# Substitutions in a minibinder against the enamine deaminase RidA

The target is the enamine deaminase RidA from an unclassified Syntrophus, and the sequence shown may be one domain of the protein.

Target sequence: MREERMKNKEIVFPKGSNESSIFGIRVSQAREWLFIGGTVPRDANNVVVGKKDIQKQMTHVFDNLRDILLEGGFTMNDLVQLNVYLTDESHRPAYFELSRKIFLNNPVAQTVLVVRGLNDPDVLVEVDGTACIT

The binder is a helical minibinder of 87 residues.

Starting binder sequence: DDDDLDELDDQLDEIYNRVAILKGRARHGEDVDEEEVEELIQEVQDLMDEYDEAKDDDDDGDDDSAKNLFNKMLAVLEEILKQLEDQ

Folding the sequences together gives this model.
């Protein structure tokens, strides 16, 4: 189990800062990496879920992310970096609230961007990332 | 039973980690016992049933996230079990 929690993963803050939103994750002695491509809120039939519903889309994106992690033999705690792409700045608060709940005890280095569009006009959120087992 | 649901959420996180680690062991060719897989399948099914009972007493809107996760964990474990039986 990962009871020993992050012996080889450490939060690194800027000098003179301890802001929780600005940090990096140092990984030492990595054994295996998973590079996760753009994950969108599509179901198993490749149909966009929750059209015009950012909450449903964010939930489904993280469901798909968990599926990829599980299939690869990685846990959510193995995530070290995420990039989040939103199509509307008004969606930021919803994403930050969800992210805070998911990563409360296991911070992940994240960048959240607002972009003009994604690969389908009905897709409101996309996430890619990297996981690492040490 | 909000306290029960919080306890179930903690159990879900723990069991997800156990399933993911077992998947990794199987992927790396580590020795995986068929009985270990069968026991974990039962634990996932039991927890899923407890979740369904607790959720149905509350708001039954679009709270499919846990159900999706349980189904995916079961699919992973059943695939591992089948590979062990076929090998």
């Amino acid at each position: 189990m990962r009871e020993e929690r992050m012996k080889n993963k450490e939060i690194v803050f800027p000098k003179g800062s301890n802001e929780s939103s600005i940090f990096g994750i140092r990984v030492s002695q990595a054994r295996e990496w998973l590079f996760i491509g753009g994950t969108v809120p599509r179901d198993a039939n490749n149909v966009v879920v929750g059209k015009k519903d950012i909450q449903k889309q964010m939930t489904h994106v993280f469901d798909n992310l968990r599926d990829i992690l599980l299939e690869g033999g990685f846990t959510m705690n193995d995530l070290v970096q995420l990039n989040v792409y939103l199509t509307d700045e008004s969606h930021r608060p919803a994403y930050f609230e969800l992210s805070r709940k998911i990563f409360l005890n296991n911070p992940v280095a994240q960048t959240v961007l607002v972009v003009r569009g994604l690969n389908d006009p009905d897709v409101l959120v996309e996430v890619d990332g990297t996981a690492c087992i040490t | 039973d909000d306290d029960d649901l919080d306890e179930l959420d903690d159990q879900l996180d723990e069991i997800y980690n156990r399933v993911a680690i077992l998947k990794g062991r199987a992927r790396h060719g580590e020795d995986v016992d068929e009985e270990e897989v069968e026991e974990l399948i039962q634990e996932v099914q039991d927890l899923m049933d407890e979740y369904d009972e607790a959720k149905d007493d509350d708001d039954d809107g679009d709270d499919d996230s846990a159900k999706n996760l349980f189904n995916k964990m079961l699919a992973v474990l059943e695939e591992i079990l089948k590979q062990l039986e076929d090998q």

The site comprises a target helix carrying D63, R66, D67, L70 and E71, the following loop from G73 to T75, and nearby strand residues R31 and E32. The binder faces it mainly with helices 1 and 3. All structures and binding effects are computational predictions, with no experimental measurements behind them. Each trial modifies, and is compared with, the best design so far, called the parent.

## Binder helices 1 and 3

In trial 1, A20N with S65H is expected to weaken binding greatly. In the parent, binder A20 in helix 1 rests against target T75, and S65 in helix 3 hydrogen-bonds to target D63. The variant cannot be placed on the target with confidence. Both new side chains are larger, so crowding is plausible, though neither is tested alone.

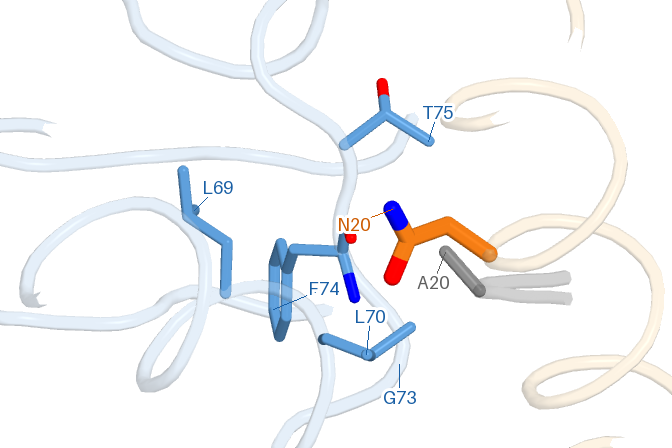
A20N near target L70 and G73 to T75, with the old side chain gray, the new one orange and target residues blue. Each close-up shows one of several predicted models, with close polar atoms joined by dashes; the text counts only contacts that most of the models share.

In trial 2, the N68L/L69E form of the binder is predicted to grip the target less tightly. Binder N68 has no steady contact, and leucine only grazes target D63. Position 69 brushes target R66 before and after, so the glutamate gains no salt bridge. Elsewhere, binder D62 loses its salt bridge to target K56.

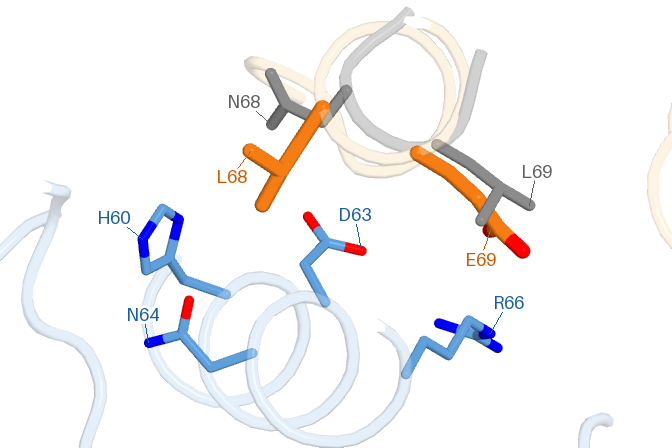
N68L and L69E with target H60, D63, N64 and R66.

In trial 3, the E14Q/N17M variant is a worse predicted binder than the parent. Binder E14 has no stable partner, whereas N17 lies against target T75. The variant's position is uncertain. Because E14Q is tolerated in a later pairing, methionine at the contacting position is the likelier cause.

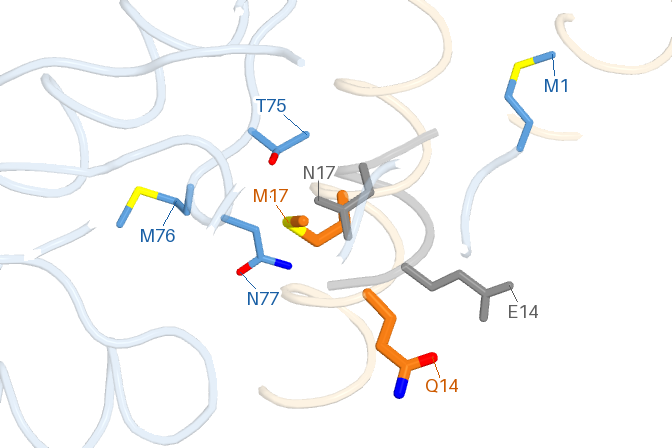
E14Q and N17M with target M1, T75, M76 and N77.

## Helix 1 and the charged side chains around it

In trial 4, I21F with K23L is expected to leave binding about as it is. Binder position 21 stays clear of the target. K23 lies against target E71 and G73 and forms a salt bridge with E71, while leucine meets target T75 instead as the binder shifts.

Binder D10 and D13 now pair with target K101, and binder Y16 trades its hydrogen bond to the target R66 backbone for one to the M76 backbone. Binder V19 leaves target L70, and binder R27 loses its salt bridge to target E32. These gains and losses appear to cancel, and the parent is kept.

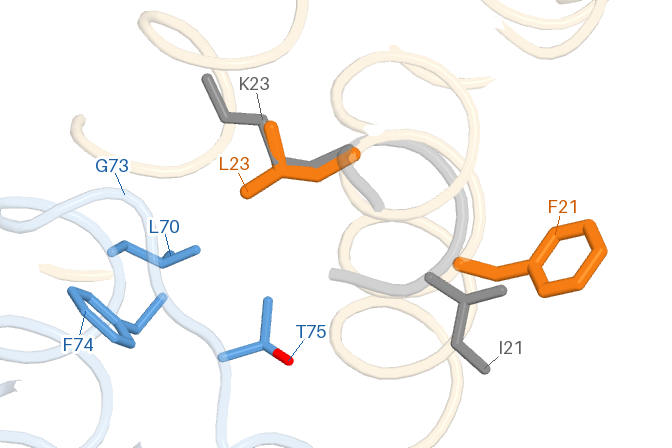
I21F and K23L with target L70 and G73 to T75, the old binder laid onto the new pose.

In trial 5, the E14Q/K72R form is predicted to hold the target about as tightly as the parent. Binder position 14 remains out of contact. Arginine at 72 reproduces the lysine's packing and salt bridge with target D67, suggesting that either long, positive side chain serves. Neither substitution is carried forward.

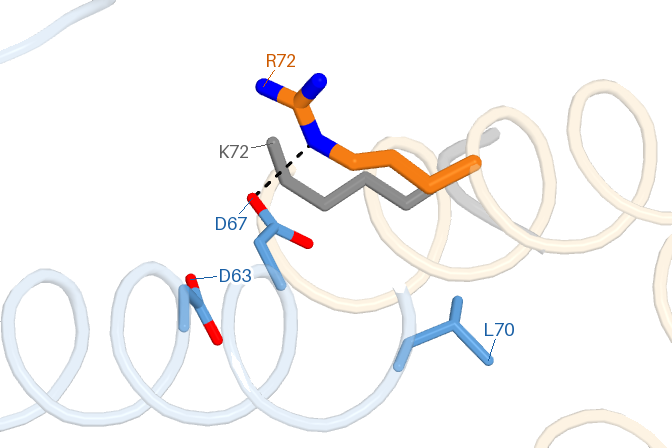
K72R with target D63, D67 and L70.

In trial 6, the E14K/V19A variant is modelled to bind about as well as the parent, which is retained. The charge reversal at binder position 14 creates no contact. V19 packs against target L70, which alanine scarcely reaches. Binder Y16, M73 and V76 also surround that leucine in the parent, which may explain the tolerance.

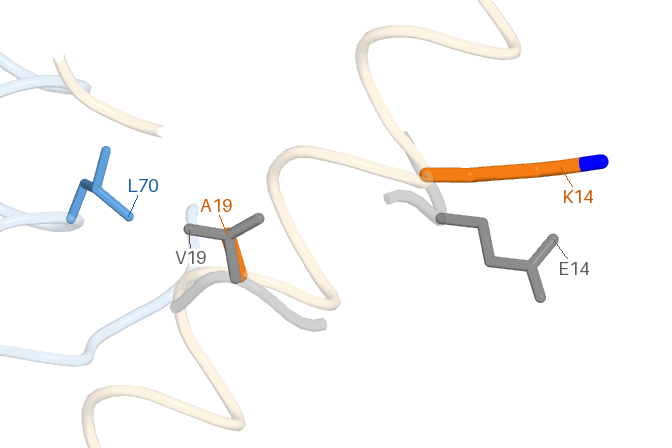
E14K and V19A with target L70.

In trial 7, R18G with D62Y is expected to have little effect on binding, and neither is adopted. Binder position 18 makes no steady contact in either form. Tyrosine at loop position 62 removes the salt bridge to target K56 and adds nothing. That ion pair thus seems dispensable, and its loss is unlikely to explain trial 2.

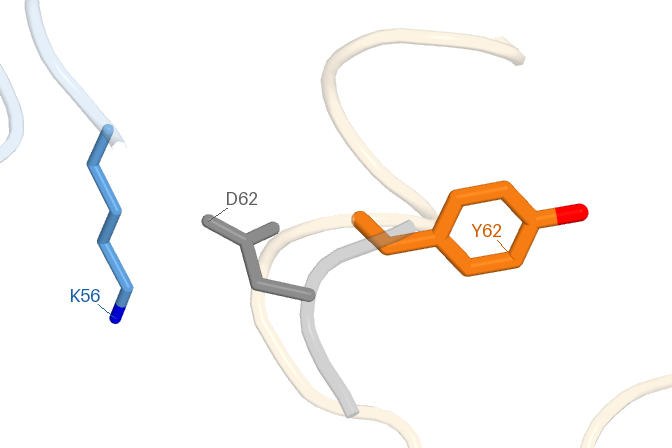
D62Y with target K56.

## The end of the target helix

In trial 8, the K23N/K72S form has a weaker predicted hold on the target. Binder K23 and K72 form salt bridges with target E71 and D67, respectively, and neither replacement is charged. No reliable binding mode emerges. Removing both lysines may leave this acidic stretch poorly matched, but their separate contributions are unresolved.

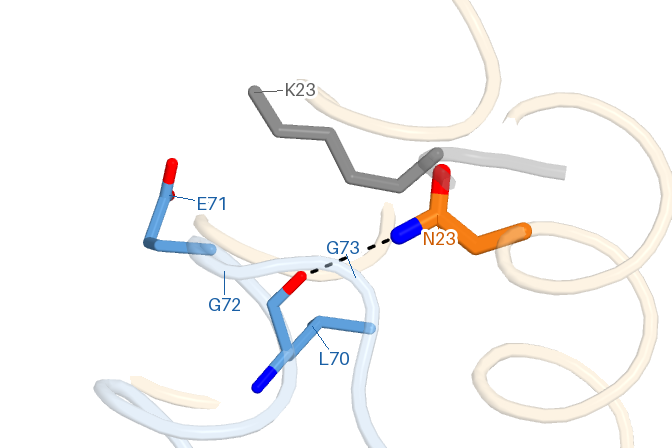
K23N with target L70, E71, G72 and G73.

In trial 9, the Y16R/K23N variant is computed to bind less well than the parent. Binder Y16 packs against target L70 and T75 and hydrogen-bonds to the backbone of target R66 and F74. Arginine lacks the aromatic ring and could bring a positive charge close to target R66. The salt bridge from binder K23 is also removed, and the variant has no well-defined placement.

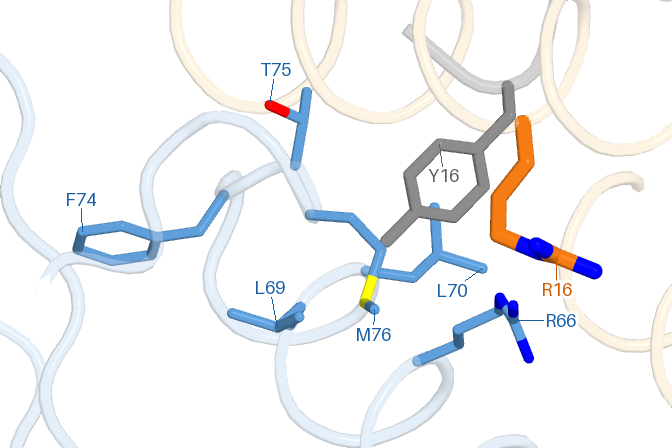
Y16R with target R66, L69, L70 and F74 to M76.

In trial 10, K23E with D62E is expected to weaken binding sharply. Binder K23 pairs with target E71 and binder D62 with target K56, but the variant cannot be docked with confidence. D62E preserves charge at a position that tolerates even tyrosine. Suspicion therefore falls on K23E, which would set an acid against target E71 and the partially negative end of its helix.

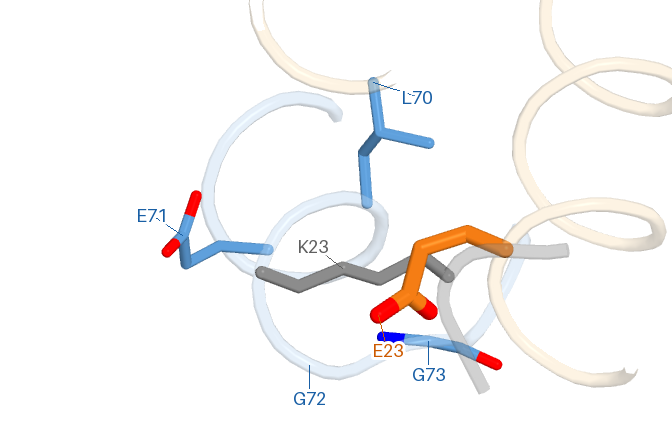
K23E with target L70, E71, G72 and G73.

In trial 11, the I21Y/K23R form is predicted to bind less tightly. Tyrosine at the previously noncontacting binder position 21 grazes target T75. Arginine at 23 keeps the salt bridge to target E71, packs against target L70 and hydrogen-bonds to the backbone of both.

Binder Y16, R27 and S65 gain contacts with target M76, G72 and H60, respectively, while binder V19 and D62 lose theirs with target L70 and K56. The contacts do not clearly explain the result.

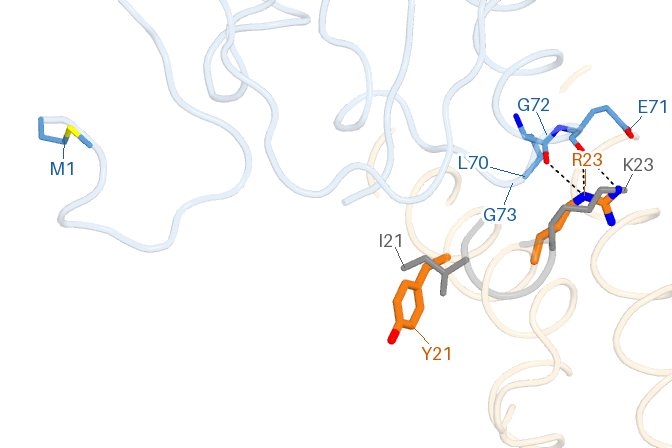
I21Y and K23R with target M1 and L70 to G73.

In trial 12, the K23N/H28R variant is a far better predicted binder and becomes the parent. Asparagine at binder position 23 gives up the salt bridge to target E71, hydrogen-bonds to the backbone of target L70 and E71, and retains packing against target G73. Its amide suits the exposed carbonyls at the end of a helix.

At binder position 28, a histidine hydrogen bond to target E32 gives way to arginine packing and a salt bridge, despite the like charge of nearby target R31. Binder R27 leaves target E32, bonding to the target E71 backbone and lying against G72. K23N also appears in two variants with weaker predicted binding, so its value may depend on context, and H28R is never tested alone.

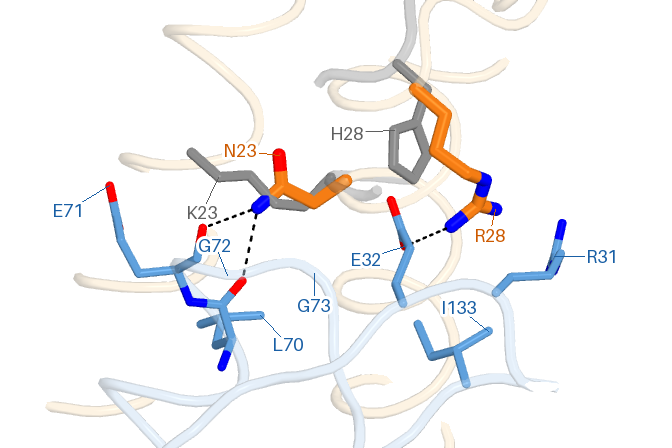
K23N and H28R with target R31, E32, L70 to G73 and I133.

## The center and rim of the site

In trial 13, Y16T with L69V is expected to weaken binding. In the new parent, binder Y16 covers target R66, L70 and T75 and hydrogen-bonds to the R66 backbone. Threonine keeps only a marginal contact with target L70. Valine at binder position 69 loses the leucine's light touch on that residue, and binder A20 loses its packing against target T75. Together with trial 9, this suggests that the tyrosine's ring and reach matter.

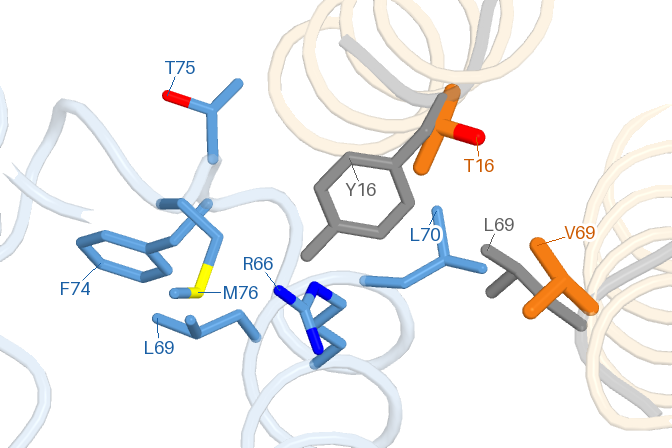
Y16T and L69V with target R66, L69, L70 and F74 to M76.

In trial 14, the A20G/N68R form is predicted to grip the target more tightly and becomes the parent. Binder A20 packs against target L70 and T75, whereas glycine only skims L70 and the G73 to T75 loop. At binder position 68, previously without steady contact, arginine lies along target D63 and N64, hydrogen-bonds to N64 and forms a salt bridge with D67.

Binder Y16 gains packing against target M76, binder L69 against target R66, and binder R27 bonds to the target G72 backbone. Binder I21 loses a contact with target T75. Arginine suits this acidic patch in a way that leucine in trial 2 does not, and glycine may permit a closer approach, but the two effects are not separated.

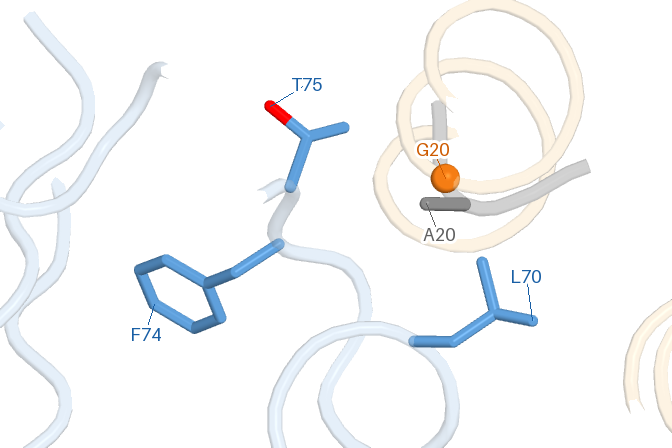
A20G with target L70, F74 and T75.

In trial 15, the D4E/R27L variant is about as good a predicted binder as the parent, which is kept. Binder position 4 stays away from the target. Leucine at 27 preserves packing against target G72 but cannot make the arginine's hydrogen bonds to the target E71 and G72 backbone. Those bonds appear not to be essential.

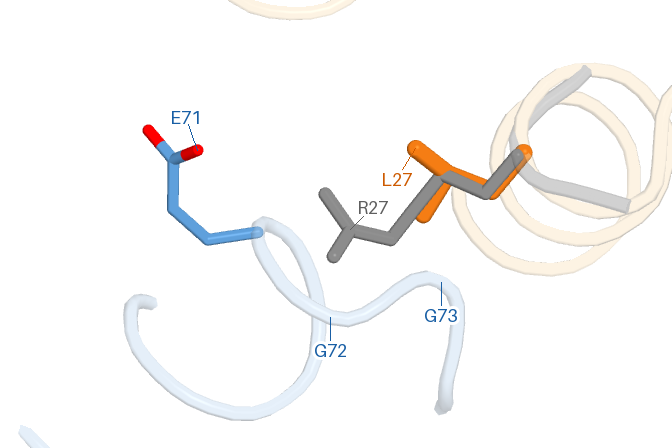
R27L with target E71, G72 and G73.

In trial 16, N17D with R27E is expected to weaken binding substantially. Aspartate at binder position 17 keeps the packing against target T75 and adds hydrogen bonds to target T75 and N77. Glutamate at 27 loses the arginine's backbone bonds and packing, only brushing target E71 and G73. Binder R68 also stops packing against target N64. Since leucine is tolerated at 27, repulsion from target E71 is a more plausible cause than the missing bonds, although N17D may contribute.

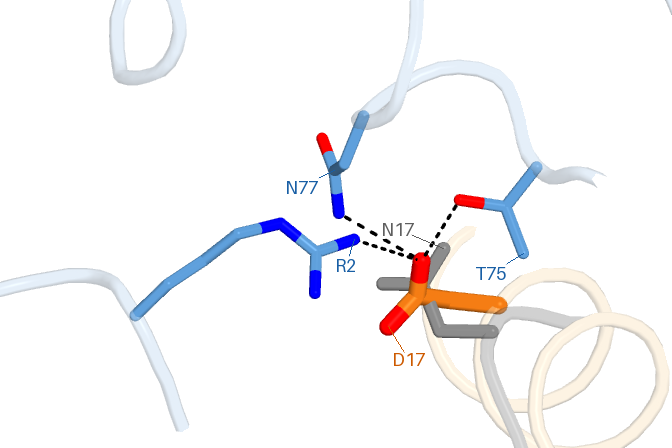
N17D with target R2, T75 and N77.

In trial 17, the N17R/V19F form has a much weaker predicted grip. In the parent, binder N17 and V19 sit against target T75 and L70, respectively. The variant yields no dependable model of the complex. Both replacements are bulkier and may hold helix 1 away from the target, though either could be responsible.

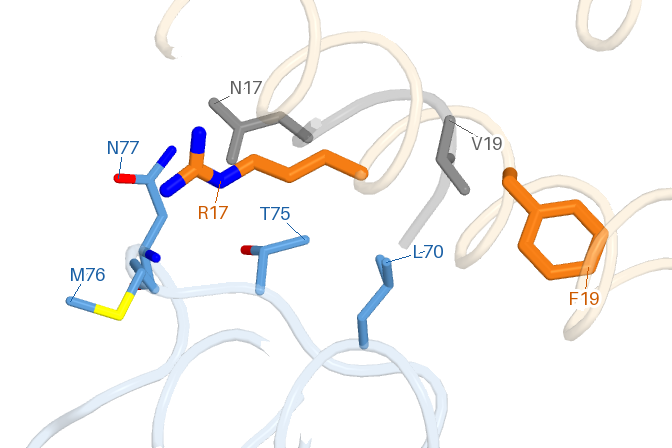
N17R and V19F with target L70 and T75 to N77, the variant laid onto the earlier design's pose.

In trial 18, the E30W/S65H variant is a poorer predicted binder than the parent. Tryptophan at binder loop position 30 exchanges a salt bridge with target R31 for packing against it. Histidine at 65 keeps the hydrogen bond to target D63 and adds packing against target T59.

Binder N17, N23 and R28 gain contacts with target N77, L70 and G73, respectively. However, binder Y16 loses its bond to the target R66 backbone and its packing against target L70 and T75. Disturbing this central residue may outweigh the other gains.

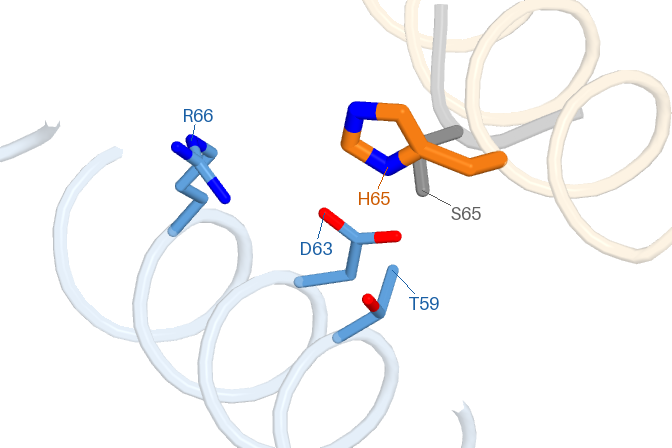
S65H with target T59, D63 and R66.

## The interface as a whole

The best design is that of trial 14, carrying A20G, K23N, H28R and N68R. It is predicted to bind far better than the starting design, and its interface is modelled with confidence.

Final binder sequence: DDDDLDELDDQLDEIYNRVGILNGRARRGEDVDEEEVEELIQEVQDLMDEYDEAKDDDDDGDDDSAKRLFNKMLAVLEEILKQLEDQ

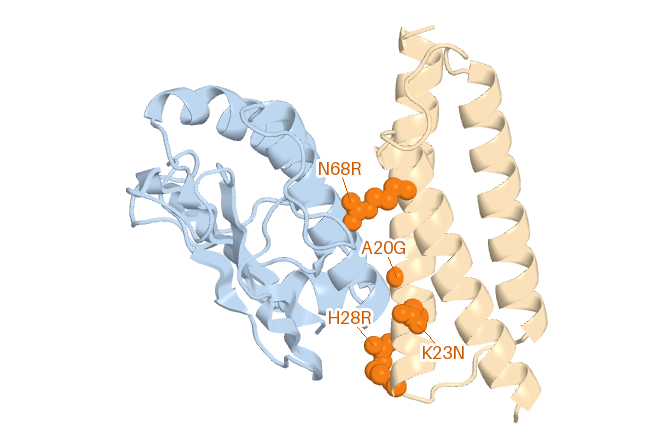
The final complex, with the target pale blue, the binder pale orange and side chains that differ from the start as orange spheres.

The predictions favor a nonpolar center around target L70, formed by binder Y16, V19, M73 and V76. Tyrosine at 16 appears especially useful because it combines broad packing with a hydrogen bond to the target R66 backbone. Beside it, they favor compact side chains at binder positions 17, 19 and 20, with glycine at 20 facing the target loop.

Around this center, the favored binder has asparagine at 23 to meet the backbone at the end of the target helix, arginine at 28 for target E32, and arginine at 68 for target D63, N64 and D67. It keeps a positive side chain at 72, which pairs with target E71 in the final model, along with S65 opposite target D63 and E30 opposite target R31. Binder position 27 accepts arginine or leucine, and positions 4, 14, 18 and 62 seem permissive.

The predictions argue against acids at binder positions 23 and 27, replacement of Y16, and added bulk at 17, 19, 20 or 65. Because every trial pairs substitutions, these preferences for individual positions remain inferences.